The target is a bacterial cell wall hydrolase.

Target sequence: MKVVLILDEFLKIPYNAKRYPRKKRVIDVFKGANCQLFVYEFLRCNGYDIPFDYRSSGLWEDQKFTKRVKSLKPFDILFFNKTSNSYGAHLGIYIGSDKVIHLSRVAGYAAVWGMEEFKKYDRYKYFLGAKRLKQKKV

Starting binder: NAVQMLQQFAQMSQQQLEQLFASMSDKQLDKMADIVNGLDPDGDIEDEELAKMIEDPGIQQLIMLAQRILRDLQRARDAAR

Backbone model:
Amino acid sequence: MKVVLILDEFLKIPYNAKRYPRKKRVIDVFKGANCQLFVYEFLRCNGYDIPFDYRSSGLWEDQKFTKRVKSLKPFDILFFNKTSNSYGAHLGIYIGSDKVIHLSRVAGYAAVWGMEEFKKYDRYKYFLGAKRLKQKKV
Amino acid sequence: NAVQMLQQFAQMSQQQLEQLFASMSDKQLDKMADIVNGLDPDGDIEDEELAKMIEDPGIQQLIMLAQRILRDLQRARDAAR
């Protein structure tokens, strides 16, 4: 399970707001995803068990499967929004070296951005923080 | 109409929303969850009134409350199976 090979295919996934986390797992993420579905499927492809379908505010408030962290590590889930509110917050995955993989309507396809790129957009200007899965990567 | 739905929910207490959603069939509950979860600022919301409405902090809190209730009911239903 190599991140580089999966990452290349993930960069071809188009944004689709209608394909979001739901109780029944979306099997073919490569036909499109929103930011949250992309994050969950990226984590699953990297060996994490994702037993939830939270939207962004639910994930931000979750204390069962995730914890808030102040120091970033690879696979941390990062939250960006127009305000400091967690409603509809945009999600990405920290991949080290100040870089984030995410799937956004702005980019249209999955992309790797530096952390400072998010500040260029009013929609992403607030970095709410990071959440870490309590489970260890298998 | 999603605008009218949110306006109706805004006039209800949390207990009233819980009772409304709890009275739904499994299919109705899943359909309602899809509608509420589809209210996403990153989405292509064609209704300009709805798009403006979901920018209101009070409406955002209402949507978050509805999402939590629907999720809890769906989980309780599935755990009973």
């Amino acid at each position: 399970m190599k991140v580089v090979l999966i990452l290349d295919e993930f960069l071809k996934i188009p944004y689709n707001a209608k394909r979001y986390p739901r109780k029944k797992r979306v099997i073919d993420v490569f036909k499109g995803a929103n930011c949250q579905l992309f994050v969950y499927e990226f984590l699953r492809c990297n060996g994490y068990d994702i037993p939830f379908d939270y939207r962004s505010s639910g994930l931000w408030e979750d204390q069962k499967f995730t914890k808030r962290v102040k120091s970033l590590k690879p696979f941390d889930i990062l939250f960006f929004n127009k305000t400091s509110n967690s409603y509809g917050a945009h999600l990405g995955i920290y991949i080290g070296s100040d870089k984030v993989i995410h799937l956004s309507r702005v980019a249209g396809y999955a992309a790797v951005w530096g952390m400072e790129e998010f500040k260029k957009y009013d929609r992403y200007k607030y970095f709410l923080g990071a959440k870490r899965l309590k489970q260890k990567k298998v | 109409n999603a605008v009218q739905m949110l306006q109706q929910f805004a006039q209800m207490s949390q207990q009233q929303l819980e009772q409304l959603f709890a009275s739904m069939s499994d299919k109705q509950l899943d359909k309602m969850a899809d509608i509420v979860n589809g209210l996403d600022p990153d989405g292509d919301i064609e209704d300009e009134e709805l798009a403006k409405m979901i920018e209101d902090p009070g409406i955002q809190q209402l949507i978050m409350l509805a999402q939590r209730i629907l999720r809890d009911l769906q989980r309780a239903r599935d755990a009973a199976r």

All structures and outcomes here are computed by a model, and none is measured.

## Variant 1

Q: What do A33→S and G38→M in the binder's helix 3, D42→N in the following loop and M64→Q in helix 5 do?

A: The variant ranks worse than the start. N42 trades a salt bridge with target R123 for hydrogen bonds, and Q64 leaves target S57 for N85. M38 rests against target Y20, while S33 has no steady partner. The lost charge pair may outweigh the gains.

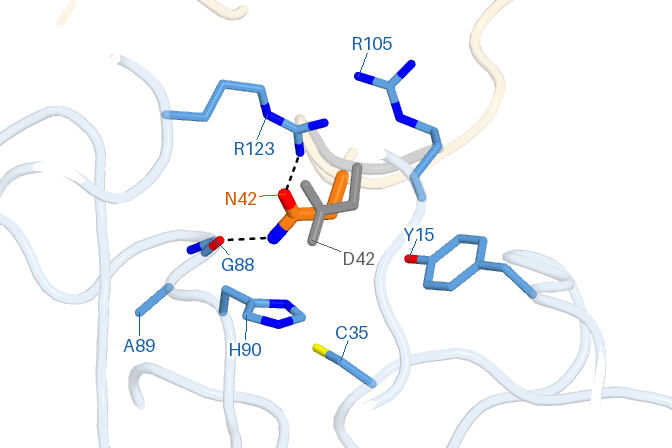
D42→N, old side chain gray and new orange, with target residues including Y15, G88 and R123 in blue. These views use one predicted model apiece and draw its polar contacts as dashes; the discussion ignores those that don't recur across predictions.

## Variant 2

Q: Does I45→N, in the binder's loop, matter?

A: It is predicted to be beneficial, and this becomes the working design. Neither side chain holds a steady target contact, so the contacts do not explain the gain.

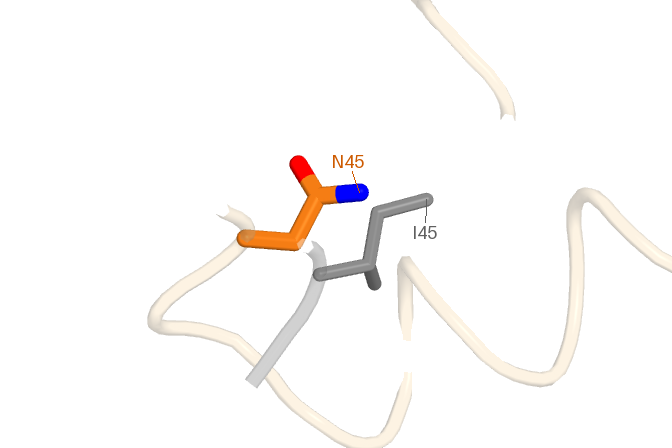
I45→N, with no target residue near enough to draw.

## Variant 3

Q: How do G38→E and D42→S fare with R75→M and R77→I in helix 5?

A: They are predicted to weaken binding. Binder positions 42 and 40 lose their salt bridges to target R123 and R55, and M75 loses the hydrogen bond to target Y54. Removing R77's positive charge from beside target K23 apparently does not compensate.

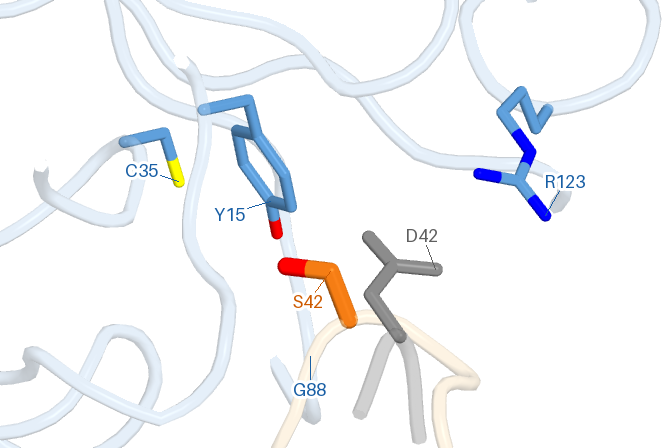
D42→S beside target Y15, C35, G88 and R123.

## Variant 4

Q: What about M64→Q alone?

A: It ranks worse than the working design. Glutamine still lies against target S57 and Y87, and binder Q60 gains a hydrogen bond to target N85. Nonpolar methionine probably suits the tyrosine ring better than an amide does.

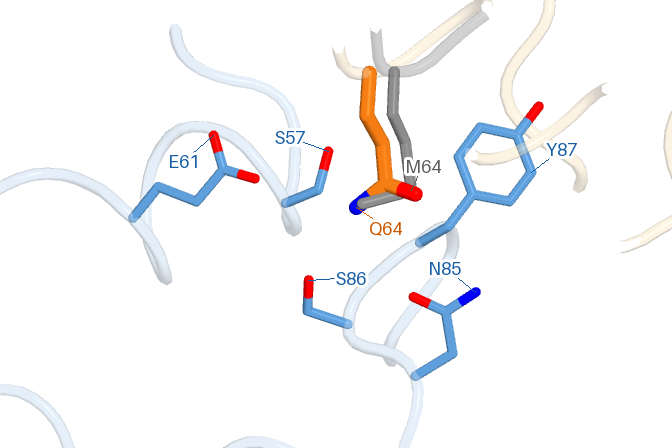
M64→Q near target S57, N85 and Y87.

## Variant 5

Q: What follows from the loop substitutions L39→P, D42→W, G43→D and E46→S?

A: By the model, this variant is far more likely to bind, and it becomes the working design. W42 spreads its large ring across target N81, K82, T83, G88 and R123, keeping the backbone hydrogen bond to R105. D43 takes over the R123 salt bridge and meets target Y15.

S46 hydrogen-bonds to target K18, and binder D44 now settles against A17 and pairs with K18. P39, like the leucine, only grazes the target. Moving the acid along one position plausibly adds aromatic packing without sacrificing the charge pair, though no substitution is isolated here.

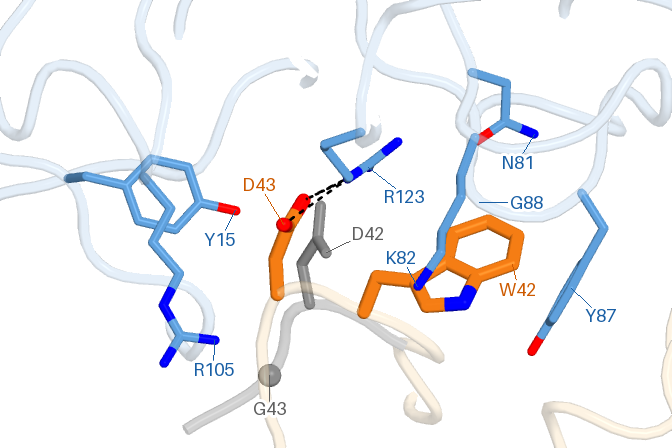
D42→W and G43→D among target Y15, N81, K82, G88 and R123.

## Variant 6

Q: What happens with D40→N and D43→Y in the loop, plus Q60→A and R68→M in helix 5?

A: The variant ranks far worse, and the model cannot place it reliably. In the working design, D40, D43 and R68 pair with target R55, R123 and E61, while Q60 hydrogen-bonds to N85. Losing those charges is a likely cause.

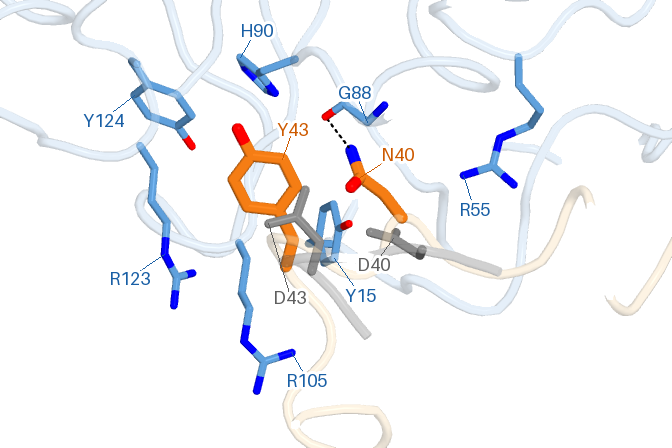
D43→Y and D40→N near target Y15, R55 and R123.

## Variant 7

Q: How does the binder respond to D30→E, G38→Q, P41→W and I63→V?

A: Predicted binding is much weaker, with no dependable bound arrangement. Beforehand, D30 pairs with target K23, P41 and I63 both touch target Y87, and G38 skims Y20 and R55. Added bulk at 38 and 41 may crowd the interface.

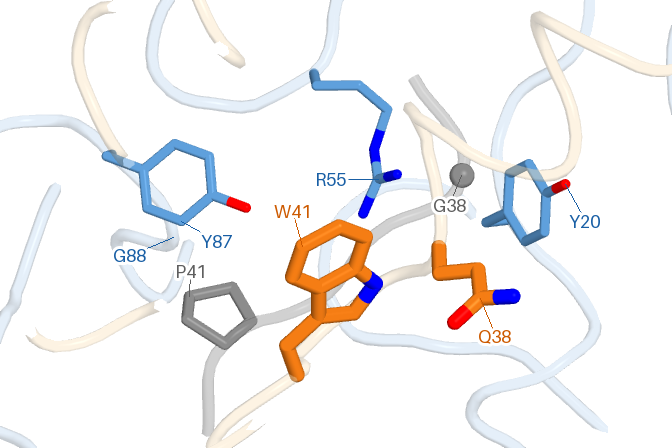
P41→W and G38→Q with target Y20, R55, Y87 and G88.

## Variant 8

Q: Where do D40→E, D44→L, I63→N and R75→H leave the design?

A: It ranks far worse. L44 gives up target A17 and K18, and H75 loses the salt bridge to target D62. E40 keeps target R55 and N63 hydrogen-bonds to target Y87, but binder W42 slips off N81 and T83. The cost may be spread across loop and helix.

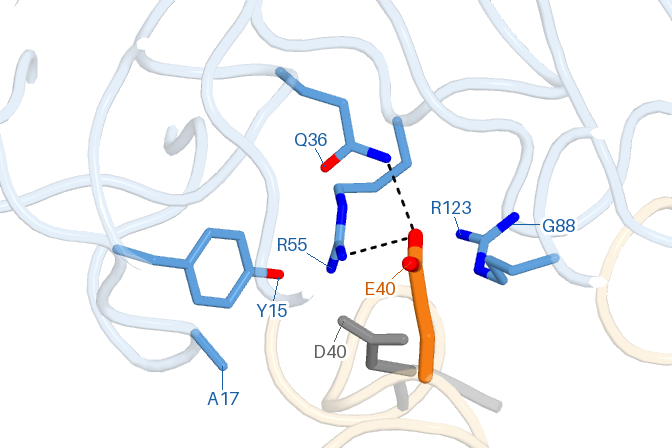
D40→E near target Q36, R55 and G88.

## Variant 9

Q: And D34→A, D40→E, D44→E and R75→M?

A: Together they are predicted to be strongly deleterious. Binder positions 34, 44 and 75 lose their salt bridges to target R22, K18 and D62, although E40 retains R55. E44 is still acidic, which suggests that the loop needs suitable geometry as well as charge.

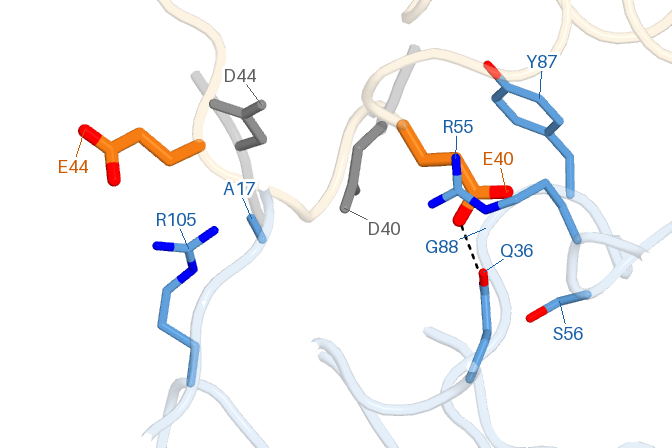
D40→E and D44→E beside target A17, Q36, R55 and R105.

## Variant 10

Q: What comes of D34→E, G38→Q, P41→D and R71→Q?

A: The model finds binding far less likely and leaves the placement uncertain. The substitutions remove the proline that sits against target Y87 and G88, and the arginine that pairs with target E61. Either loss could matter, as could the longer side chains in helix 3.

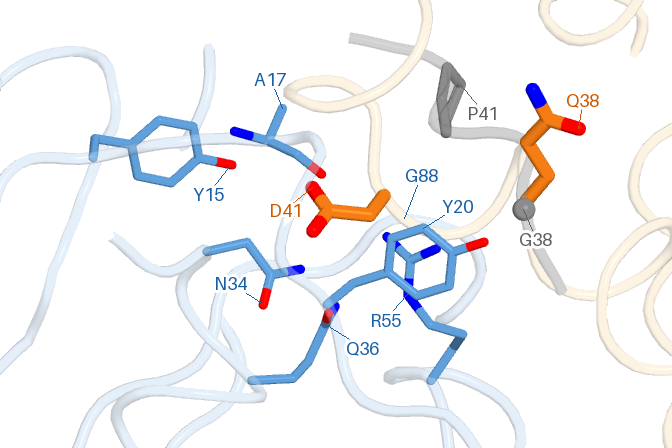
P41→D and G38→Q, overlaid on the working design's pose, near target Y20, R55 and G88.

## Variant 11

Q: What is the effect of D30→S, D44→N, Q60→A and I63→T?

A: They are predicted to weaken binding greatly, and no trustworthy complex emerges. Neutral residues cannot replace the salt bridges from D30 and D44 to target K23 and K18. Smaller side chains at 60 and 63 probably also cover less of target Y87.

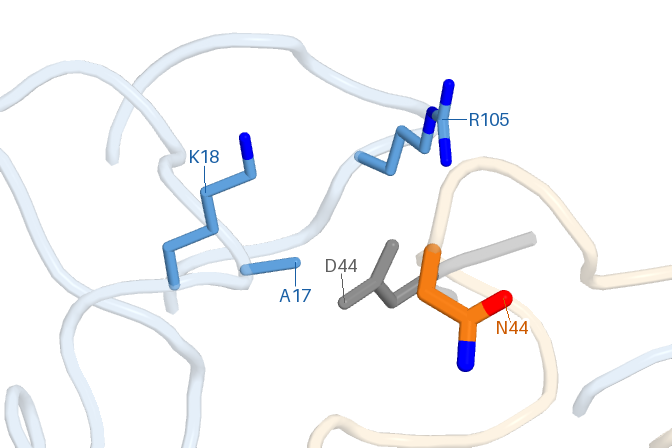
D44→N with target A17, K18 and R105.

## Variant 12

Q: How does W42→L fare alongside Q60→V, R71→S and R75→Q?

A: This set ranks far worse. Of the tryptophan's target partners, leucine keeps only R123, perhaps because it is too small to span the patch. V60 retains target Y87 but loses N85, while S71 and Q75 let go of target Y54, E61 and D62.

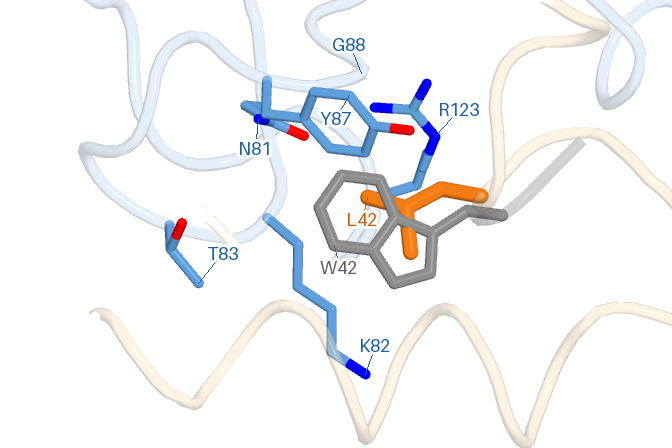
W42→L among target N81, K82, T83 and R123.

## Variant 13

Q: What do D30→H and N37→H in helix 3 do with P41→E and D43→E in the loop?

A: They make binding far less likely, by the model. The binder shifts: H30 leaves target K23 for Y20, H37 adds hydrogen bonds to S57 and G88, and E41 pairs with target R105. E43 only brushes target R123, so the new contacts seem a poor exchange for the old.

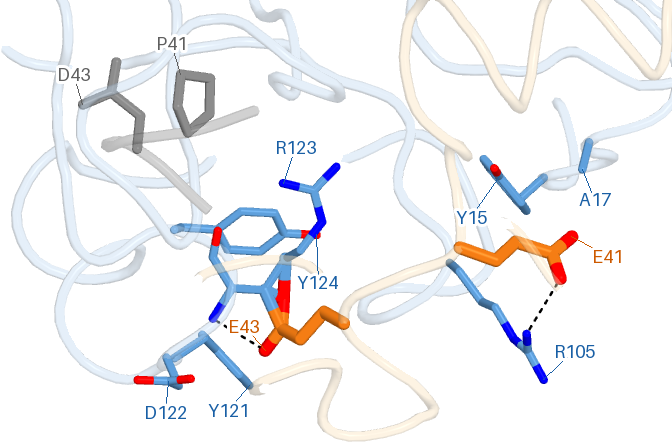
P41→E and D43→E near target Y15, R105 and R123, with the earlier binder overlaid on the new pose.

## Variant 14

Q: What does D43→N do by itself?

A: It is predicted to be strongly deleterious. Asparagine is about the same size but uncharged, and it loses the target R123 salt bridge and Y15 contact, meeting A17 instead. Binder W42 also leaves target N81 and T83, suggesting that D43's charge helps position the surrounding loop.

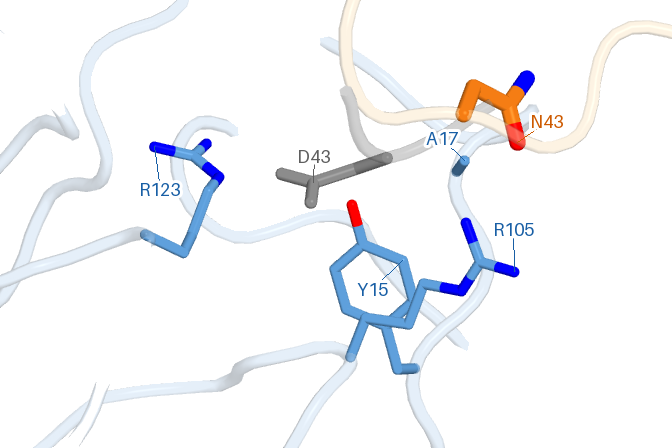
D43→N beside target Y15, A17, R105 and R123.

## Variant 15

Q: What about D43→A with I54→L in helix 4, R68→V and R71→Q?

A: The variant ranks far worse, and its position on the target is unresolved. It lacks the acid for target R123 and the arginines for target E61. Those losses probably matter more than replacing I54, which hardly reaches target Y87.

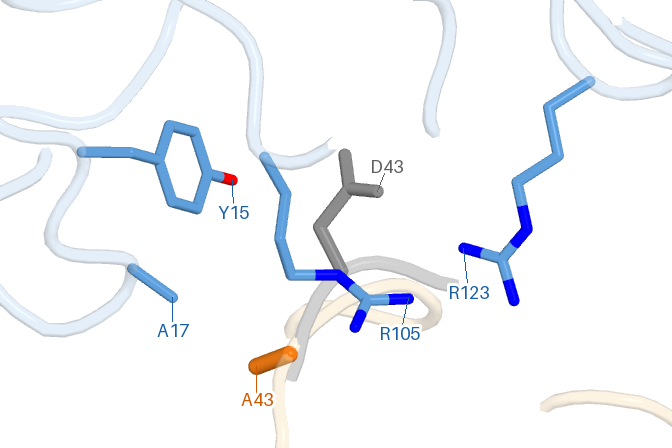
D43→A near target Y15, A17, R105 and R123.

## Variant 16

Q: How do D34→S, N37→H, R71→H and R75→I compare with the working design?

A: Much weaker binding is predicted. Positions 34, 71 and 75 no longer pair with target R22, E61 and D62. The binder moves, and its D44 loses target K18. New hydrogen bonds from H37 to target S57 and G58 appear insufficient to compensate.

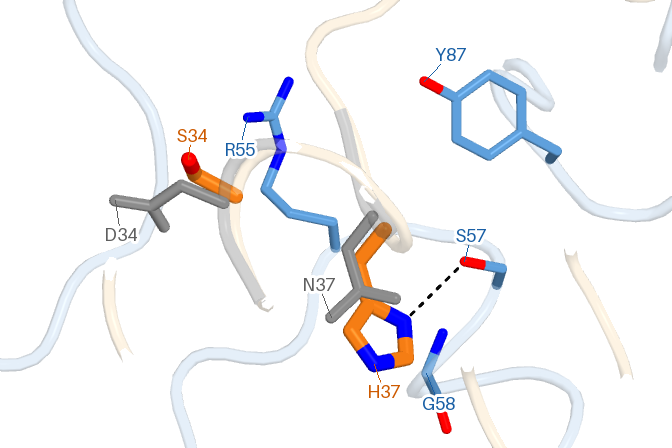
N37→H and D34→S near target R55, S57, G58 and Y87, with the earlier binder overlaid on the new pose.

## Variant 17

Q: Does D40→E alone make a difference?

A: Yes, it ranks worse. Glutamate keeps the target R55 salt bridge and adds contacts with Q36, Y87 and G88, but binder D44 loses target K18. The longer side chain may nudge the loop, making local gains at a cost further along.

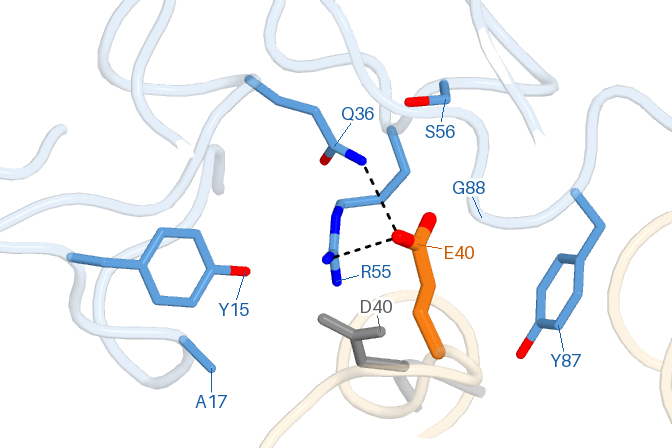
D40→E with target Q36, R55, Y87 and G88.

## Variant 18

Q: What is the result of D43→S?

A: By the model, the variant is far less likely to bind. Serine loses target Y15 and R123, and binder W42 again comes off N81 and T83. The resemblance to asparagine supports an anchoring role for aspartate.

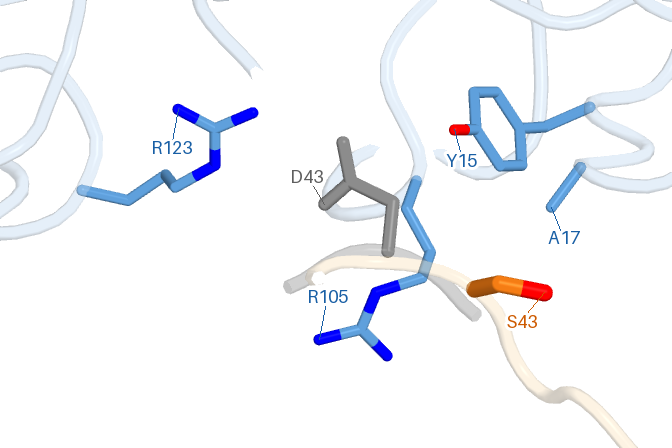
D43→S beside target Y15, A17, R105 and R123.

## Variant 19

Q: What happens with W42→D, D43→S, N45→I and E55→Q?

A: The combination is predicted to be highly deleterious, and the model settles on no reliable placement. It removes both the tryptophan's broad contact and D43's pairing with target R123, whereas N45 and E55 have little or no contact to lose. D43→S is already very costly alone.

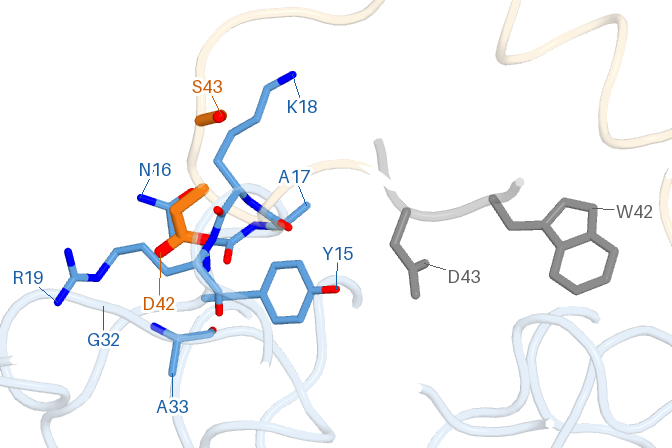
W42→D and D43→S, overlaid on the working design's pose, near target Y15, A17 and K18.

## What the predictions favor

The best design is variant 5, which carries I45→N together with L39→P, D42→W, G43→D and E46→S. It ranks far better than the start, and its interface is modelled with confidence.

Final binder: NAVQMLQQFAQMSQQQLEQLFASMSDKQLDKMADIVNGPDPWDDNSDEELAKMIEDPGIQQLIMLAQRILRDLQRARDAAR

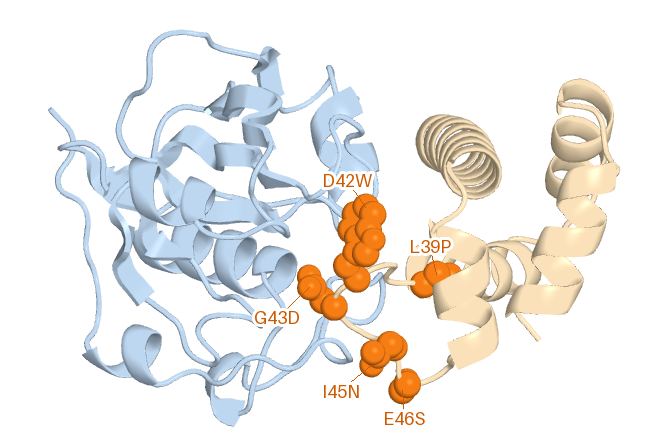
The final complex, target pale blue and binder pale orange, with side chains that differ from the start as orange spheres.

The predictions favor an acidic binder loop that meets the target's basic residues: D40 with R55, D43 with R123 and D44 with K18. Within it, they favor a large aromatic at 42, spanning target N81 to T83. Single substitutions support aspartate at 43 and 40, methionine at 64 against target Y87, and asparagine over isoleucine at 45.

Evidence elsewhere, including for W42 and D44, comes from combined substitutions and is less specific. It favors nonpolar P41 and I63 around target Y87, acids at binder 30 and 34 for target K23 and R22, and arginines at binder 68, 71 and 75 for target E61 and D62.

The changes to avoid, by the model, are neutralizing D43, lengthening the loop's aspartates, shrinking W42, putting an amide at 64 and stripping the helices of their paired charges.